Student: The target is a DUF4102 domain-containing protein from Enterobacteriaceae, or possibly one domain of it: MALTDKQARSAKPSDKPYKLADTLGLYLLVKPNDFRIWYFKYRFEGKESGVSFGPYPETSLALAREKRDATRRVLKSGFTPSQQRRDEKRLSMND

The starting design is a 64-residue minibinder: QYSKEELKEIFRREAKRMIETGEFQNIKGKSDAEILFDGLVLAYALGEDEKAFDDAVRIWRLLQ

This is the structural model for those sequences.
């Protein structure tokens, strides 16, 4: 179920960090010190990894979703832009 | 060429700069790969996530 801005804004700190999940791997980490940090969880090369899109509310829910979507587009290509393929064969790799 | 420890310090400084200036909020003119790179740098610096550091290095090399 998708996270609402009200849920993000009204979250309360707990003794331990906890997550408020949005969709497609995005979540808000609520820390005991009441800092709220956006993270996007993904799998790469069979391993789970994460990126941060910065603190809430400075990064809005809408902006976090936009960054998630941008990140998902790169991951769908498998970190394989044409430059990555050229880097594996690049003439200057001995730089 | 930067050693692993030099890159870690560079990424920590960049994360601090992005947070202090608000640059992490700006996606205008950034490619999807640049958005991912910034996110990996932030994840490393805020969470000390070694996997995020490794991934950030991979993306950074592609962006050169």
């Amino acid at each position: 179920m998708a996270l609402t801005d009200k849920q993000a804004r009204s979250a309360k700190p707990s003794d331990k960090p906890y997550k408020l999940a949005d969709t497609l791997g995005l979540y808000l980490l609520v820390k005991p010190n009441d800092f709220r940090i956006w993270y996007f969880k993904y799998r790469f090369e069979g391993k789970e990894s994460g990126v941060s899109f910065g603190p809430y509310p400075e990064t809005s829910l809408a902006l976090a979703r936009e960054k998630r979507d941008a990140t998902r587009r790169v991951l769908k290509s498998g970190f394989t832009p044409s430059q990555q393929r050229r880097d594996e064969k690049r003439l200057s790799m001995n730089d | 060429q930067y050693s692993k420890e030099e890159l870690k310090e560079i990424f920590r400084r960049e994360a601090k700069r992005m947070i202090e200036t608000g640059e992490f909020q700006n996606i205008k003119g950034k490619s999807d790969a640049e958005i991912l790179f910034d996110g990996l740098v932030l994840a490393y610096a805020l969470g000390e996530d070694e996997k995020a550091f490794d991934d950030a290095v991979r993306i950074w090399r592609l962006l050169q």

Where do they meet?

Tutor: The binder's second helix lies against the target's strand at Val51 and Ser52 and its helix from Lys67 to Val74. A binder loop carrying Phe24 and Ile27 covers one end of the site, and the third helix reaches the target's Phe44 and Phe79 at the other. All structures and binding changes here are computed predictions, not observations.

Student: What does tyrosine in place of the binder's Phe24 do?

Tutor: Predicted affinity is essentially unchanged. Either residue rests against the target's Gly54, Pro55 and Glu58 and hydrogen-bonds through its backbone to Lys67, so the hydroxyl seems to add little. The starting design remains the parent, on which variants are built.

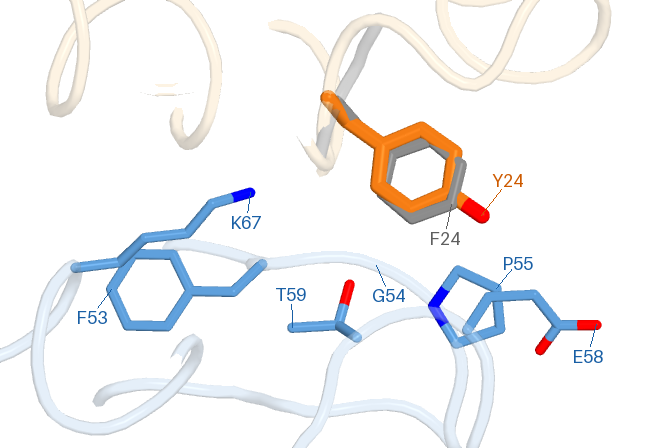
Tyrosine (orange) in place of Phe24 (gray), with target residues including Pro55, Glu58 and Lys67 in blue. Each close-up shows one of several predicted models, with close polar atoms joined by dashes; the text goes by what most predictions agree on, which may be fewer bonds.

Student: And histidine in place of Asp32, with glutamine in place of Arg61?

Tutor: Predicted affinity decreases sharply. The variant cannot be placed reliably on the target. Asp32 forms a salt bridge with the target's Arg73, whereas Arg61 has no consistent partner, so losing the acid is the likelier cause.

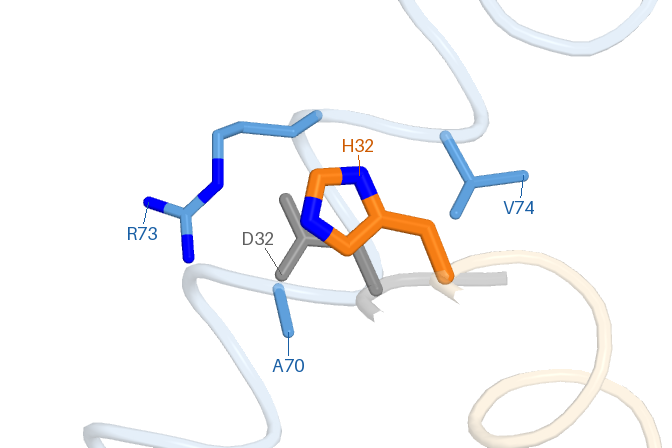
Histidine in place of Asp32, near the target's Ala70, Arg73 and Val74.

Student: What about lysine in place of Ile27, histidine in place of Lys51 and threonine in place of Leu62?

Tutor: This scores below the parent. Lys27 gains a salt bridge to the target's Glu66 but loses contact with neighboring Lys67, while His51 and Thr62 only graze the target. The new charge pair apparently cannot repay the lost packing.

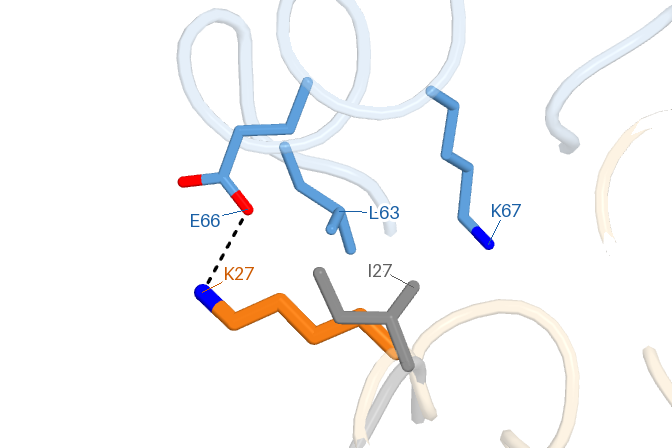
Lysine in place of Ile27, beside the target's Leu63, Glu66 and Lys67.

Student: And alanine in place of Ile27, alone?

Tutor: It is predicted to be very damaging. Isoleucine nestles against the target's Leu63, Glu66 and Lys67, which alanine's methyl group can scarcely reach. This suggests the loop needs nonpolar bulk here.

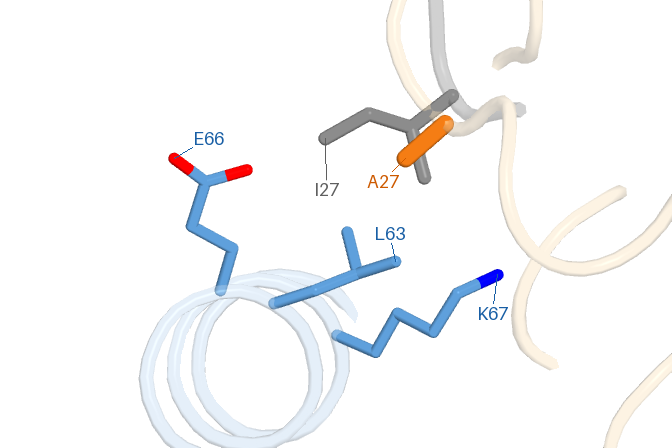
Alanine in place of Ile27, with the target's Leu63, Glu66 and Lys67.

Student: How about phenylalanine in place of both Leu40 and Leu62, with arginine in place of Asp55?

Tutor: The predicted effect is strongly negative. Phe40 reaches the target's Tyr42, and Phe62 meets its Phe79 instead of Pro81 and Gln84. Arg55 leans on the target's Phe44, giving up aspartate's hydrogen bonds to Tyr42 and Ser49. Three larger side chains may crowd this region, but their effects cannot be separated.

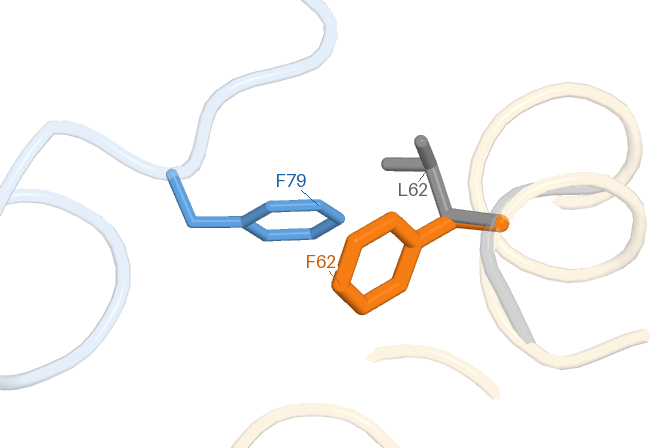
Phenylalanine in place of Leu62 near the target's Phe79, with the old binder laid onto the new pose.

Student: What happens with arginine in place of Phe24 and tyrosine in place of Asp32?

Tutor: The pair is predicted to impair binding severely, and no dependable arrangement emerges. It removes both the ring against the target's Pro55 and the acid facing its Arg73; either loss could matter.

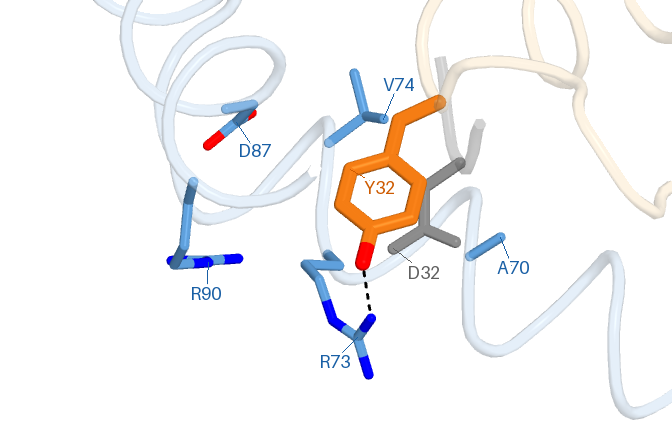
Tyrosine in place of Asp32, with the target's Ala70, Arg73 and Val74.

Student: Suppose we combine tyrosine in place of Phe24, leucine in place of Asp32 and glutamine in place of Arg61?

Tutor: That scores far below the parent. Leu32 touches the target's Val74 but cannot pair with Arg73. The binder shifts, and its Ile27 leaves the target's Leu63 and Glu66. Since Tyr24 alone is tolerated, suspicion again falls on losing Asp32.

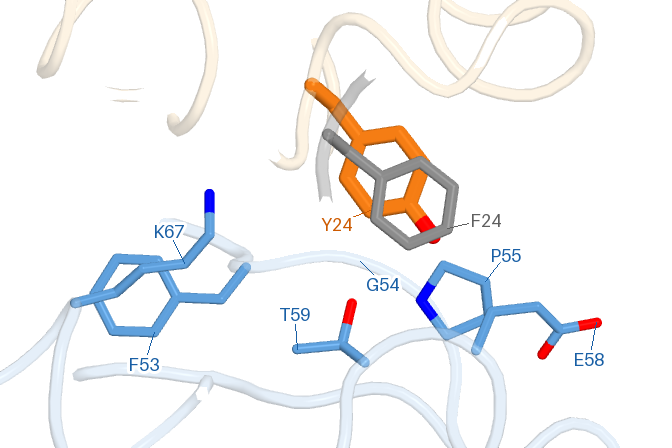
Tyrosine in place of Phe24, by the target's Phe53, Gly54, Pro55 and Lys67.

Student: What does histidine in place of Arg61 do?

Tutor: It is predicted to be tolerated, without benefit, so the parent stays. Neither side chain holds a steady contact with the target, which probably explains the indifference.

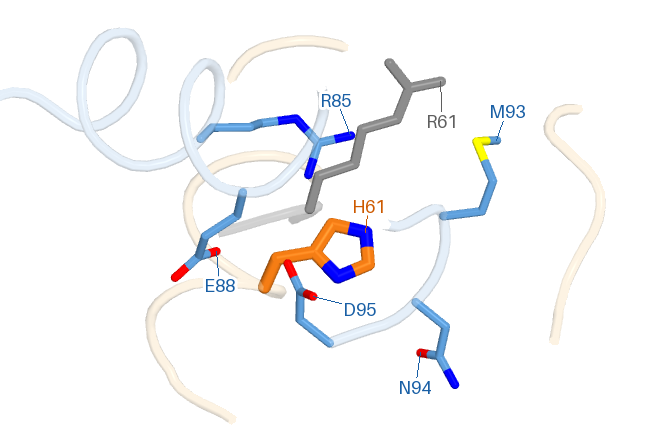
Histidine in place of Arg61, with target residues including Arg85 and Glu88.

Student: And leucine in place of Asp55?

Tutor: Predicted affinity increases. This third-helix position trades hydrogen bonds with the target's Tyr42 and Ser49 for packing against its Tyr42, Phe44 and Phe79. Leucine plausibly suits that aromatic cluster better than a charge that is costly to bury. The binder's Asp49 also picks up a hydrogen bond to the target's Ser49. This variant becomes the parent.

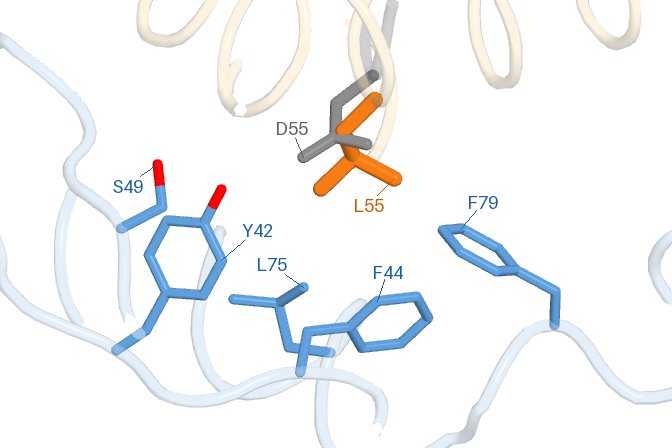
Leucine in place of Asp55, among the target's Tyr42, Phe44, Ser49 and Phe79.

Student: What of glutamate in place of Arg58, tyrosine in place of Leu62 and valine in place of Gln64?

Tutor: Together they are predicted to impair binding. Tyr62 finds the target's Phe79 and Gln84, and Val64 makes little contact. Arg58's salt bridge to the target's Glu45 disappears, making the charge reversal a plausible, though unisolated, cause.

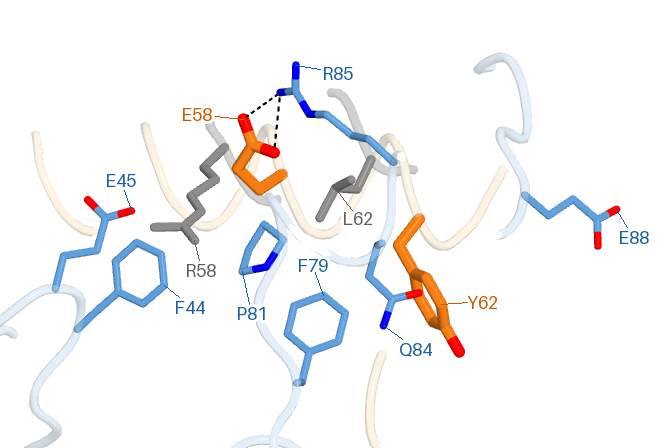
Tyrosine in place of Leu62 and glutamate in place of Arg58, near the target's Glu45, Phe79 and Gln84.

Student: How does arginine in place of Glu14 fare?

Tutor: It scores level with the parent and is not kept. This first-helix position has no stable target contact with either charge.

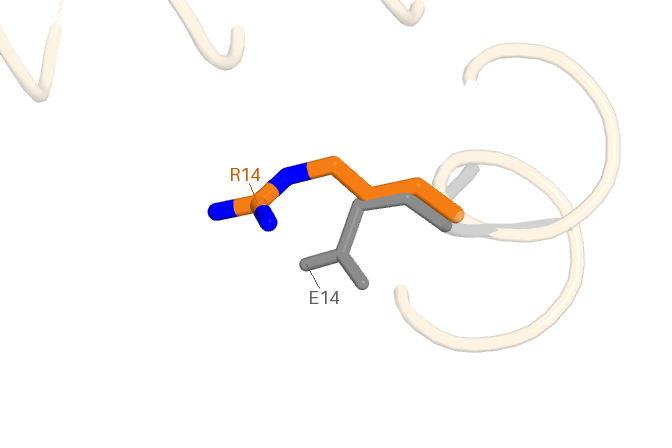
Arginine in place of Glu14, with no target residue close enough to draw.

Student: And that same substitution with aspartate in place of Leu46?

Tutor: The predicted effect is positive. Leu46, on the second helix, only brushes the target, whereas aspartate forms a salt bridge with the target's Lys31 and a hydrogen bond with its Tyr39. Because Arg14 alone is neutral, Asp46 probably supplies the gain. Both pass into the new parent.

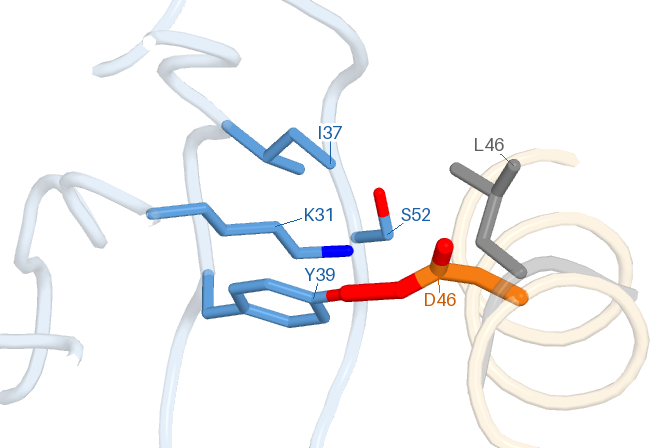
Aspartate in place of Leu46, beside the target's Lys31, Ile37, Tyr39 and Ser52.

Student: What about glutamate in place of Leu40, phenylalanine in place of Leu42 and arginine in place of Leu62?

Tutor: Predicted affinity decreases greatly. Glu40 hydrogen-bonds to the target's Tyr42, and the other two keep their partners, but the binder moves and its Phe24 loses the target's Pro55 and Glu58. Burying an acid against the target's Val51 may contribute.

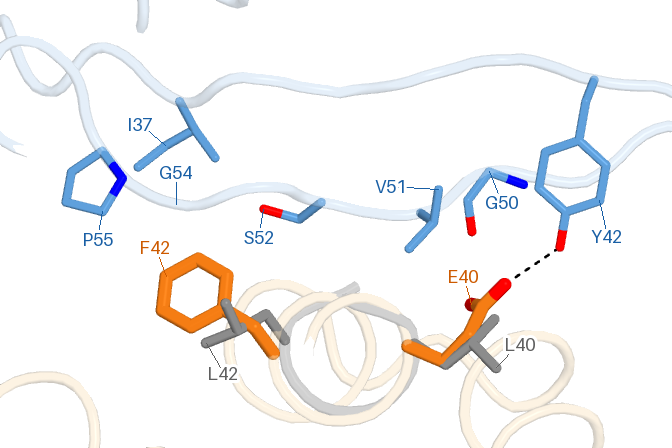
Glutamate in place of Leu40 and phenylalanine in place of Leu42, with the target's Tyr42, Val51 and Ser52.

Student: And asparagine in place of Lys51?

Tutor: The predicted effect is neutral, leaving the parent as it is. Lysine lies along the target's Lys47 and Ser49 and hydrogen-bonds to the backbone of Glu48. Asparagine merely skims them, so those contacts appear dispensable.

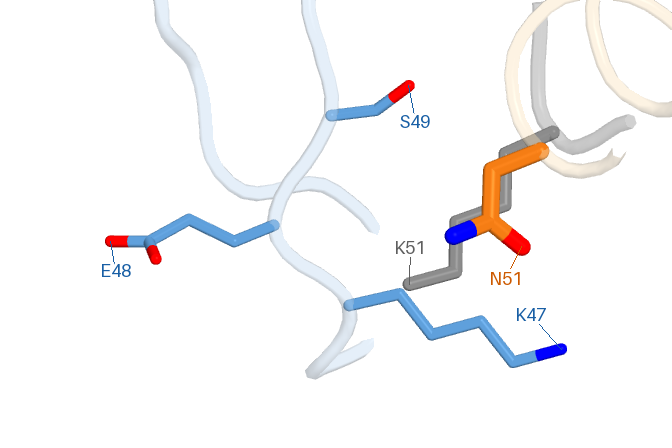
Asparagine in place of Lys51, by the target's Lys47, Glu48 and Ser49.

Student: What follows from tyrosine in place of both Phe24 and Lys51, with glutamate in place of Leu40?

Tutor: The combination is predicted to be highly damaging. The binder is displaced, and none of the three positions keeps a lasting contact. Both variants containing Glu40 thus shift and fare badly, hinting that this position should stay nonpolar.

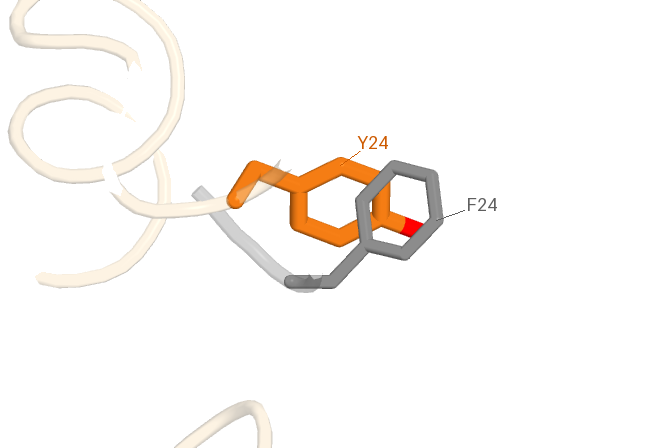
Tyrosine in place of Phe24, with the old binder laid onto the new pose and no target residue near enough to draw.

Student: How about leucine in place of Ala33?

Tutor: It scores far below the parent, with no trustworthy placement on the target. Ala33, on the second helix, only just reaches the target's Val74, and that slight contact does not explain so large a drop.

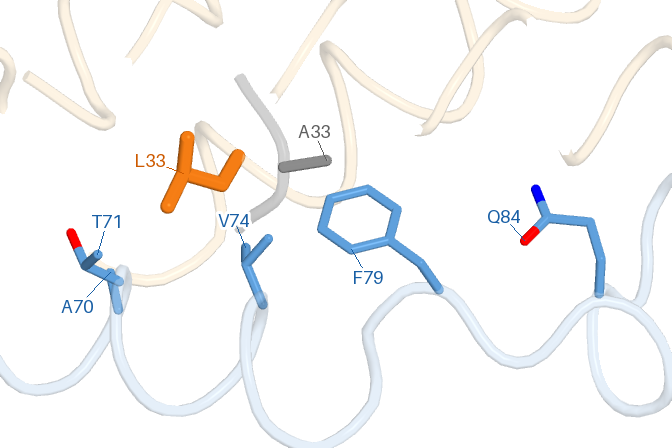
Leucine in place of Ala33, with target residues including Val74 and Phe79.

Student: And glycine in place of both Asp32 and Asp46, with lysine in place of Ile35?

Tutor: Predicted affinity decreases steeply, and the binder's position becomes uncertain. The acids paired with the target's Arg73 and Lys31 are gone, and a positive charge replaces the nonpolar group against its Lys67 and Ala70. Glycines may also loosen the helix.

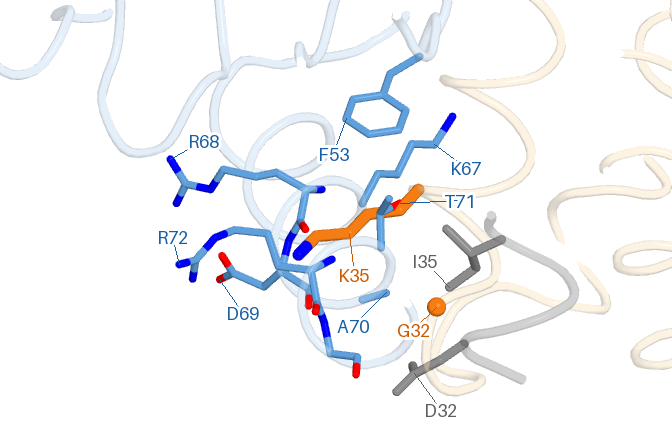
Glycine in place of Asp32 and lysine in place of Ile35, laid onto the parent's pose near the target's Lys67, Ala70 and Arg73.

Student: What about lysine in place of Gln25, leucine in place of Ala33 and asparagine in place of Lys51?

Tutor: This is predicted to be advantageous, and all three enter the parent. Lys25, like glutamine, lies against the target's Glu58, where its charge may help, though no salt bridge appears. Leu33 and Asn51 touch the target only lightly, while Leu55 regains contact with the target's Phe79. The contacts do not explain why Leu33 is damaging alone yet acceptable here.

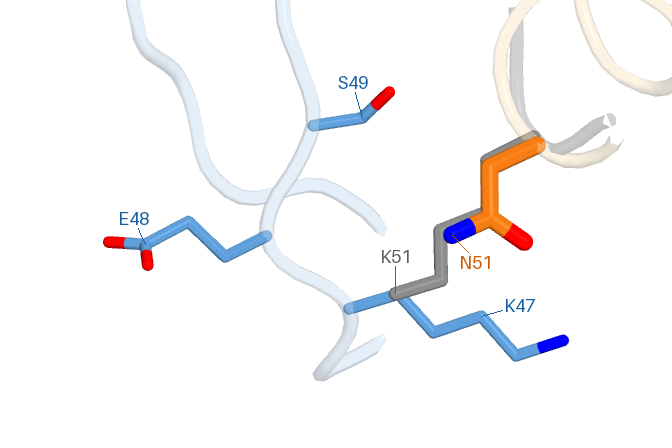
Asparagine in place of Lys51, alongside the target's Lys47, Glu48 and Ser49.

Student: And phenylalanine in place of both Ile27 and Leu55, with tyrosine in place of Arg58?

Tutor: The predicted effect is heavily negative. Both phenylalanines keep the existing partners, and Phe55 adds the target's Leu75, but Tyr58 exchanges the salt bridge with the target's Glu45 for contact with its Phe79. The lost charge pair, excess bulk or both could be responsible.

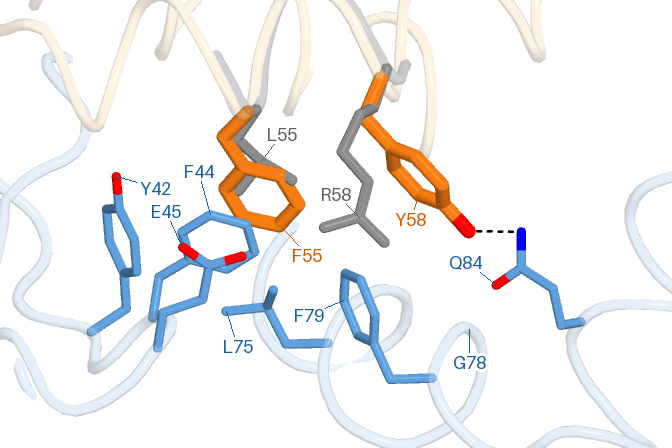
Phenylalanine in place of Leu55 and tyrosine in place of Arg58, near the target's Tyr42, Phe44, Glu45 and Phe79.

Student: Which design comes out best overall?

Tutor: The one carrying Arg14, Lys25, Leu33, Asp46, Asn51 and Leu55. It scores far above the start, with a confidently predicted interface: QYSKEELKEIFRRRAKRMIETGEFKNIKGKSDLEILFDGLVLAYADGEDENAFDLAVRIWRLLQ

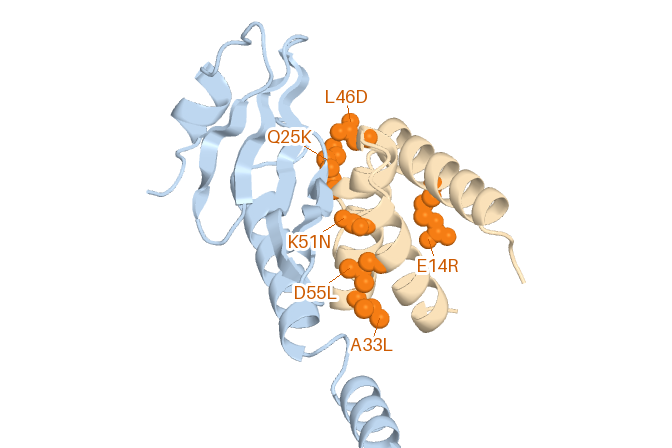
The final complex, with the target pale blue, the binder pale orange and side chains that differ from the start as orange spheres.

Student: So what does this target want from a binder?

Tutor: The predictions favor a nonpolar center bordered by matched charges. Single substitutions support leucine at binder position 55, against the target's Tyr42, Phe44 and Phe79, and isoleucine at 27, against its Leu63. An aromatic ring at 24, with Ile35, Leu36, Leu40, Ala43 and Ile59, extends the binder's packing, while Gly39 makes a backbone hydrogen bond to the target's Ser52. Around these, the binder's Asp32, Asp46 and Arg58 pair with the target's Arg73, Lys31 and Glu45, respectively.

The predictions disfavor shrinking Ile27 and, on the less direct evidence of combined substitutions, breaking those salt bridges, putting an acid at position 40 or enlarging several interface residues at once. Binder positions 14, 51 and 61 appear more forgiving, while the effect of leucine at 33 depends on the substitutions that accompany it.